# Fitting a nanobody to methylmalonyl-CoA epimerase

Covering a polar protein surface has a price: every group stripped of water needs a new partner. This site on bacterial methylmalonyl-CoA epimerase mixes asparagines and acidic side chains with aromatic rings, so a binder has to balance hydrogen bonding, charge and shape. Here a nanobody was changed step by step, each time starting from the best design so far. All structures and outcomes are model predictions, untested in the laboratory.

Target: MKIDHINFNVSNLNQSVEFYKKIFGLEEKESGTSNASGNKYKIIGHPEKFYLCLYENTDNVKQNGFNHFGINVDNFQEMIELLRKNKVKIHYGGVVDWPESKSAYIEGPDGEEIEITQFFGGKLN

Starting nanobody: EVQLVESGGGLVQAGGFLRLSCELRGSTSTNYNVAWFRQAPGKEREFVAGMSYGIIVAEFVKGRFTISRDNAKSTVYLQMSSLKPEDTAIYFCARTKSYGRSLFESKMAYWGRGTQVTVSS

The two are predicted to dock like this:
């Protein structure tokens, strides 16, 4: 298993993307606008290593930062069975189907949101 | 004082539709997450749909329910279509204290009193 992604809010999307590109060589893999917030987002990273999911939030920027992180697992069904055996709640009404992958959302002991992913990066190219 | 007031519930026949509204009174900003939960008699409250950095909709209502938000009116909506008897429940809107947190029930700081939805066969 490996880290799939980290999701967080930034105050200036282009500035953050340029910083990560310049310092860490991360490549843009997807961009768009959230239907939920209308906020712009970009997914950047190294293929096969990890992704950063950056959402632009210019309102009350002092609250920007970490939203959740993703862990990619080798056998998603076995992980779901393990969660149920250990009575770990799968939030949001159960397993969530995405176009190219499945996710389970769980809560860590300190309330952190953890996304367990079936396929790394949801099969981004 | 923050108050959430649901409306739009009622009795509807299977296959019908309803639009629930949640007015978010006393909020000085819109910098928070919002979600709908529901509770049927004798069951635990369950997540239906929510809005944070993105939209998440529970699989059991995906394609039938749509969540939306009008910040100018401080109102959150749940558009419900293709209603089934198993959708019968009290529907609650909820919000977090601040934006960027999860939509987990444990993270909701403010709750409405709920609105009854009853779907007859």
């Amino acid at each position: 298993m490996k880290i799939d992604h980290i999701n967080f809010n930034v105050s200036n999307l282009n500035q953050s993307v340029e910083f990560y590109k310049k310092i860490f060589g991360l490549e843009e893999k997807e961009s768009g606008t959230s239907n939920a917030s209308g906020n712009k987002y970009k997914i950047i990273g190294h293929p096969e290593k990890f992704y950063l999911c950056l959402y632009e939030n210019t309102d009350n920027v002092k609250q920007n930062g970490f939203n959740h992180f993703g862990i990619n697992v080798d056998n998603f069904q076995e992980m779901i069975e393990l969660l149920r055996k250990n009575k770990v709640k799968i939030h949001y009404g159960g397993v969530v189907d995405w176009p190219e992958s499945k996710s389970a959302y769980i809560e860590g002991p300190d309330g952190e949101e953890i996304e367990i992913t079936q396929f790394f990066g949801g099969k981004l190219n | 004082e923050v108050q959430l007031v649901e409306s739009g519930g009622g009795l509807v026949q299977a296959g019908g539709f309803l639009r629930l509204s949640c007015e978010l009174r006393g909020s000085t900003s819109t910098n928070y997450n919002v979600a709908w939960f529901r509770q049927a008699p004798g069951k635990e409250r369950e997540f239906v749909a929510g809005m944070s950095y993105g939209i998440i909709v529970a699989e059991f209502v995906k394609g039938r329910f749509t969540i939306s938000r009008d910040n100018a009116k401080s109102t959150v909506y749940l558009q419900m279509s293709s209603l089934k008897p198993e959708d019968t429940a009290i529907y609650f809107c909820a919000r977090t204290k601040s934006y960027g947190r999860s939509l987990f029930e444990s993270k909701m700081a403010y709750w409405g009193r709920g609105t009854q939805v009853t779907v007859s066969s």

Residues are numbered sequentially along each chain, without an antibody numbering scheme.

## Step 1: M108F

The binder's M108, in CDR3, had no steady contact with the target. With phenylalanine there, the modelled interface deteriorated sharply, and the change was dropped. F108 could not be placed with confidence. The contacts offer no explanation, though a rigid ring may have disturbed the loop.

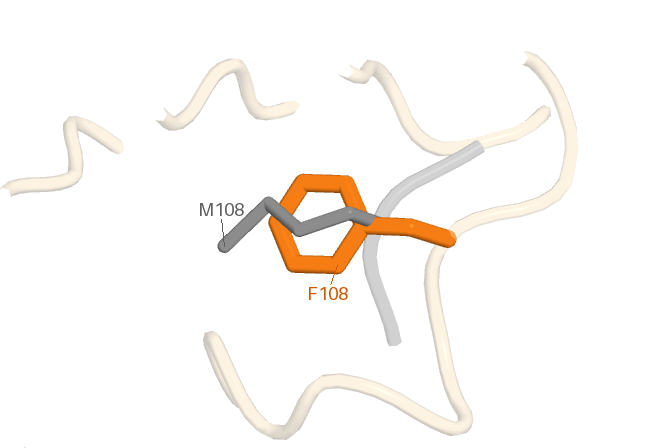
M108F, with no target residue near enough to draw; close-ups show old side chains in gray, new ones in orange and target residues in blue. Throughout, dashed lines are the polar contacts of just the one model drawn; the description keeps to bonds found in a majority of the models.

## Step 2: S98Y

S98 in CDR3 only grazed the target's Q63. Tyrosine improved the modelled interface and was kept. Y98 lay against the target's N60 and Q63, while the binder's R101 gained hydrogen bonds to Q63 and N67. The ring probably bridged a gap that serine was too short to cross.

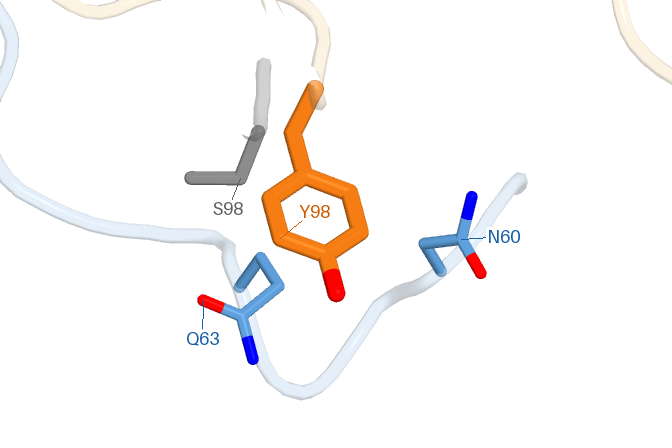
S98Y beside the target's N60 and Q63.

## Step 3: Y99K

Next door, the binder's Y99 rested on the target's N9, S37, N39 and N57. The modelled interface deteriorated badly with lysine, so tyrosine stayed. K99 hardly reached that patch, and CDR1 lost hydrogen bonds to the target's D59 and N57. A flat ring seems to have covered these polar residues, and supported neighbouring contacts, better than a flexible chain.

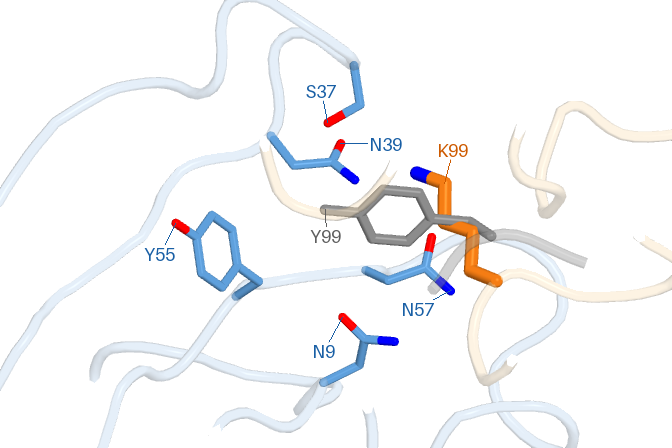
Y99K with the target's N9, S37, N39, Y55 and N57.

## Step 4: S102P

S102 in CDR3 sat against the target's E113. Proline left the modelled interface essentially unchanged and was not adopted. P102 still met E113, although the binder's R101 lost its hydrogen bonds and F104 left the target's I106. Those contacts apparently mattered little here.

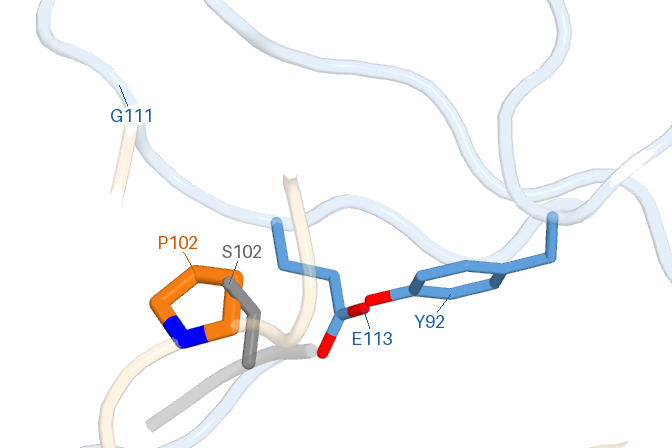
S102P near the target's Y92, G111 and E113.

## Step 5: G54S

In CDR2, G54 brushed the target's S34 and A36. The modelled interface improved with serine, which was carried forward. S54 was just as loosely engaged, and the binder's R101 lost its bond to the target's Q63, so contacts do not explain the gain. Replacing glycine may have steadied the loop.

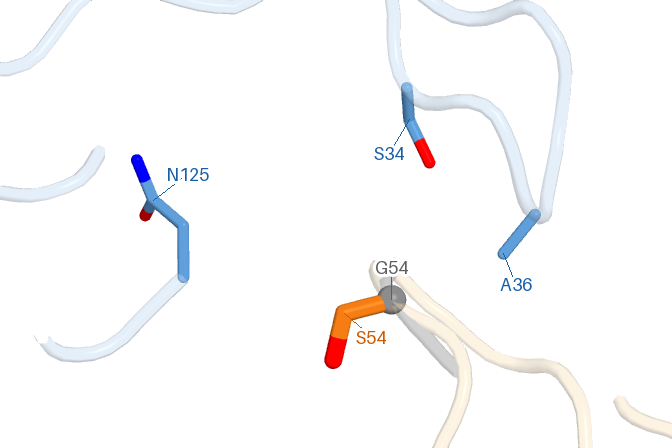
G54S with the target's S34, A36 and N125.

## Step 6: I56L

The binder's I56, also in CDR2, leaned on the target's Y92 and W98. Swapping it for leucine made no appreciable difference to the modelled interface, and isoleucine remained. L56 met the same rings, suggesting that either branched hydrocarbon suited them.

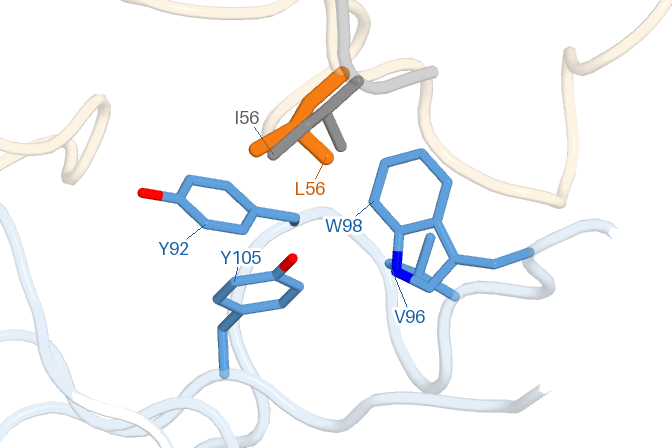
I56L among the target's Y92, V96, W98 and Y105.

## Step 7: F104L

F104 in CDR3 spread across the target's H91, Y92, I106, E107 and E113. With leucine the modelled interface deteriorated, and the change was discarded. L104 lost I106 but kept the other partners and gained a backbone hydrogen bond to Y92. Since I106 had been expendable in step 4, the likelier cost was losing a broad aromatic face beside H91 and Y92.

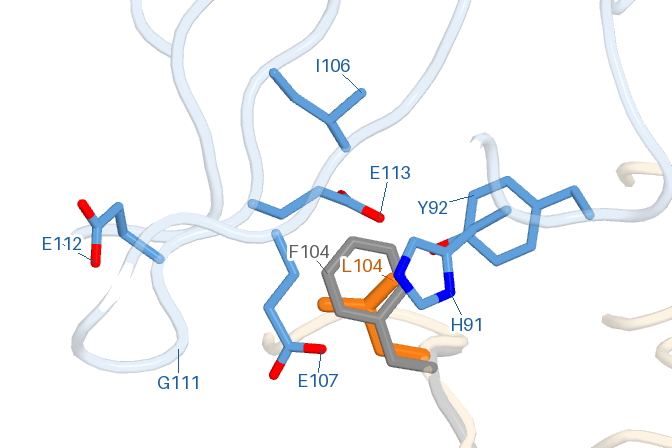
F104L with the target's H91, Y92, I106, E107 and E113.

## Step 8: S52R

S52 in CDR2 made only glancing contact with the target's S34, A36 and S37. Arginine improved the modelled interface and joined the best design so far. R52 formed a salt bridge with the target's E113, presumably because it had both the reach and the positive charge that serine lacked.

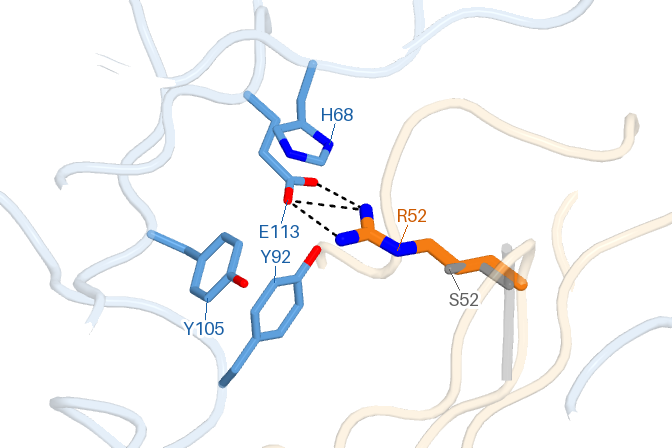
S52R with the target's H68, Y92, Y105 and E113.

## Step 9: Y98S

The binder's Y98 was now resting on the target's Q63. On returning it to serine, the modelled interface deteriorated, so tyrosine was retained. S98 scarcely met Q63, supporting the inference from step 2 that this position benefited from a larger side chain.

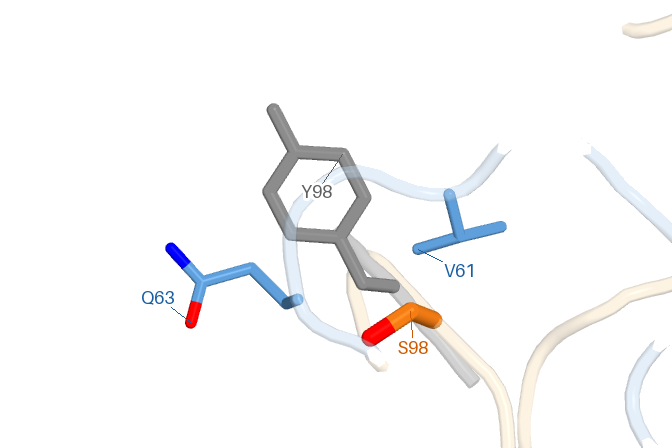
Y98S near the target's V61 and Q63.

## Step 10: L103R

L103 in CDR3 lay against the target's Y92 and hydrogen-bonded to it through the backbone. Arginine made the modelled interface deteriorate severely and was rejected. R103 kept the backbone bond, but its side chain left Y92 for the target's E113 without forming a salt bridge. It probably sacrificed useful nonpolar packing to approach an acid that the binder's R52 had already claimed.

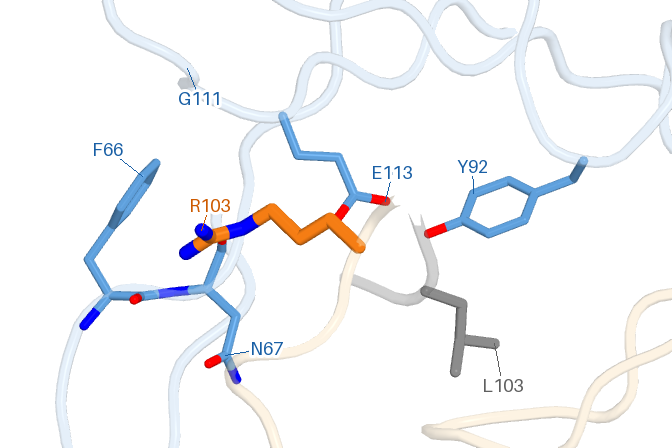
L103R with the target's F66, N67, Y92, G111 and E113.

## Step 11: Y53N

Y53 in CDR2 nestled among the target's N7, Y55, N67 and H68, with a hydrogen bond to H68 and a backbone bond to S34. The modelled interface deteriorated with asparagine, which was not kept. N53 held S34 and Y55 and hydrogen-bonded to N7, but no longer reached N67 or H68. Polarity alone apparently could not replace the ring's span.

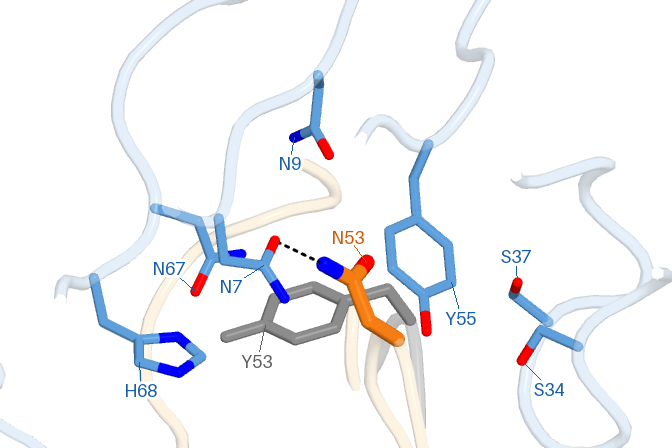
Y53N among the target's N7, S34, Y55, N67 and H68.

## Step 12: R52A and Y53K

The binder's R52 was paired with the target's E113, and Y53 held the contacts just described. When they became alanine and lysine, the modelled interface deteriorated steeply, and both changes were abandoned. A52 had no salt bridge, while K53 kept the target's N7, S34 and Y55 but lost N67 and H68. Either loss could have contributed, and this step cannot separate them.

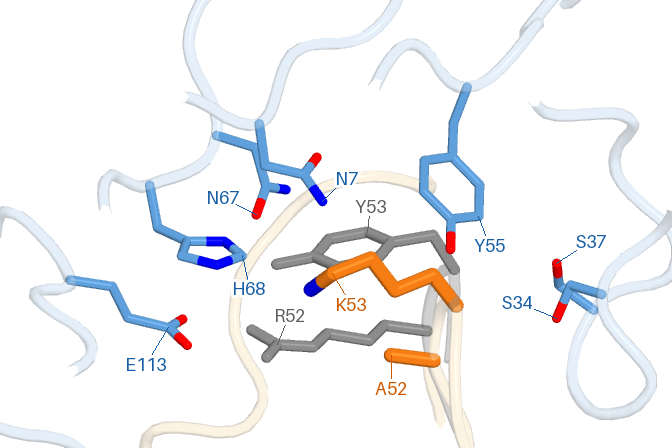
R52A and Y53K with the target's N7, S34, Y55, N67, H68 and E113.

## Step 13: A58M

A58 in CDR2 lightly touched the target's Y92 and G93. Methionine brought a large deterioration in the modelled interface, so alanine stayed. M58 did press against G93, and the contacts do not account for the loss. Perhaps there was too little room for a long side chain beside the target's backbone.

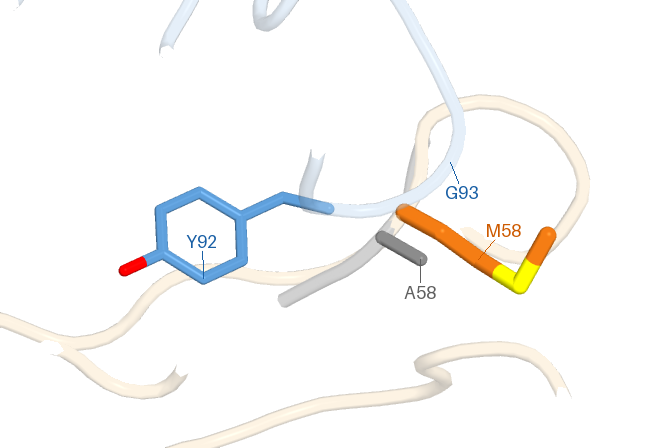
A58M beside the target's Y92 and G93.

## Step 14: R101E and S106R

In CDR3, R101 was again hydrogen-bonded to the backbone of the target's Q63, and S106 to the target's E107. With glutamate and arginine in their respective places, the modelled interface improved, and both were kept. E101 merely skimmed the target's N67, whereas R106 formed a salt bridge with E107 and a hydrogen bond to G111's backbone. The binder's R52 and Y53 also gained hydrogen bonds, to N67 and N9 respectively. The new charge pair is a plausible cause, but neither change was tried alone.

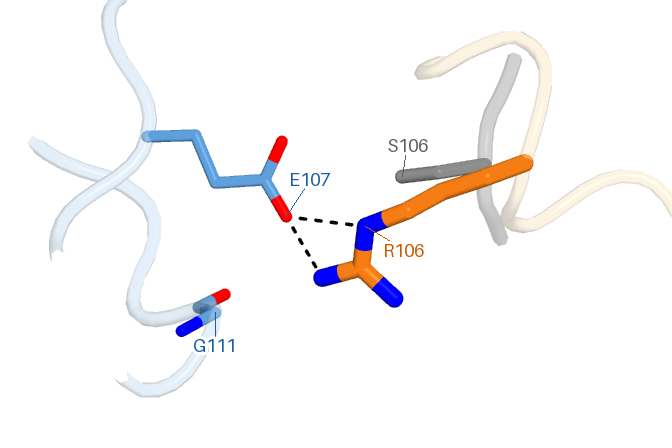
S106R with the target's E107 and G111.

## Step 15: S54D and G100K

The binder's S54 now lay against the target's W98, and G100 made a backbone hydrogen bond to the target's N67. Aspartate at 54 and lysine at 100 together made the modelled interface deteriorate, and neither was retained. Those contacts survived and K100 reached the target's Q63, but the binder's N31, R52 and Y53 lost hydrogen bonds, even as Y53 found others. An acid beside tryptophan or the loss of a flexible glycine might have been responsible.

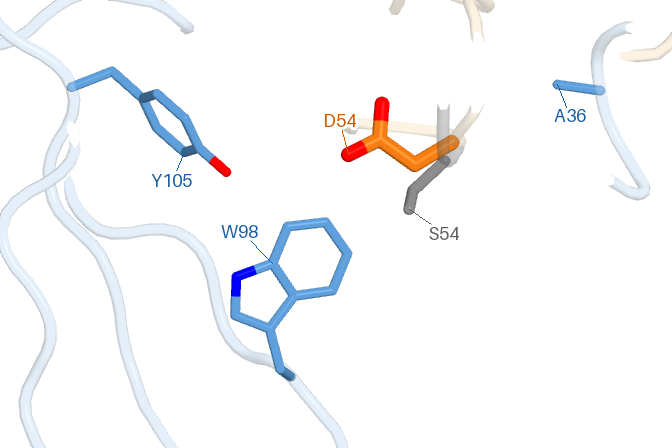
S54D near the target's A36, W98 and Y105.

## Step 16: Y53L

The binder's Y53 was by now hydrogen-bonded to the target's N9 and N67, packed against Y55, N67 and H68, and still held S34 through its backbone. The modelled interface deteriorated with leucine, and tyrosine stayed. L53 kept only S34 and Y55. Like asparagine and lysine, it missed N67 and H68, suggesting that this pocket suited a ring with a polar tip.

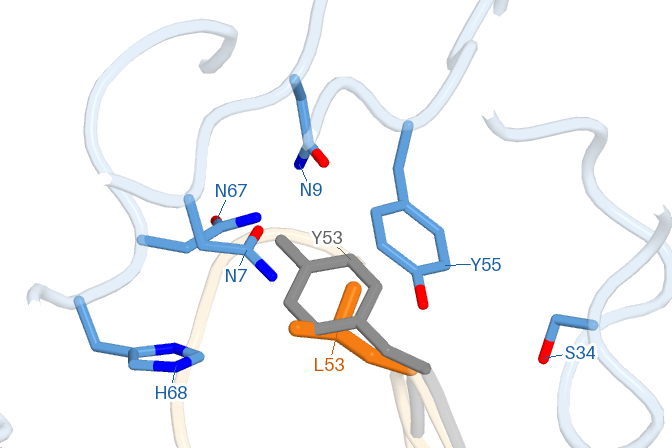
Y53L among the target's N7, N9, S34, Y55, N67 and H68.

## What this target wants from a binder

The best design overall came from step 14 and carried S52R, G54S, S98Y, R101E and S106R. Its modelled interface was confidently placed and greatly improved over the start.

Final nanobody: EVQLVESGGGLVQAGGFLRLSCELRGSTSTNYNVAWFRQAPGKEREFVAGMRYSIIVAEFVKGRFTISRDNAKSTVYLQMSSLKPEDTAIYFCARTKYYGESLFERKMAYWGRGTQVTVSS

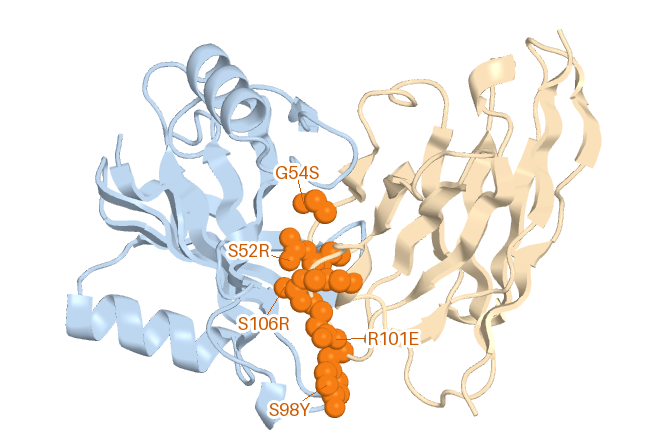
The whole final complex, with the target pale blue, the binder pale orange and side chains that differ from the start as orange spheres.

The predictions favor aromatic rings across the target's polar patches: binder Y53 by N67 and H68, Y99 over N9, S37, N39 and N57, and Y98 against N60 and Q63. Around the target's Y92 they favor nonpolar side chains, with binder L103, F104 and either isoleucine or leucine at 56. Serine is preferred to glycine at binder position 54, for unclear reasons.

They also favor arginine where it can pair with an acid: binder R52 with the target's E113 and, on evidence shared with R101E, R106 with E107. Positive charge is no general remedy, and the models argue against lysine at binder position 99 or arginine at 103. They likewise advise against giving up the interface rings, enlarging the binder's A58 to methionine or putting phenylalanine at 108.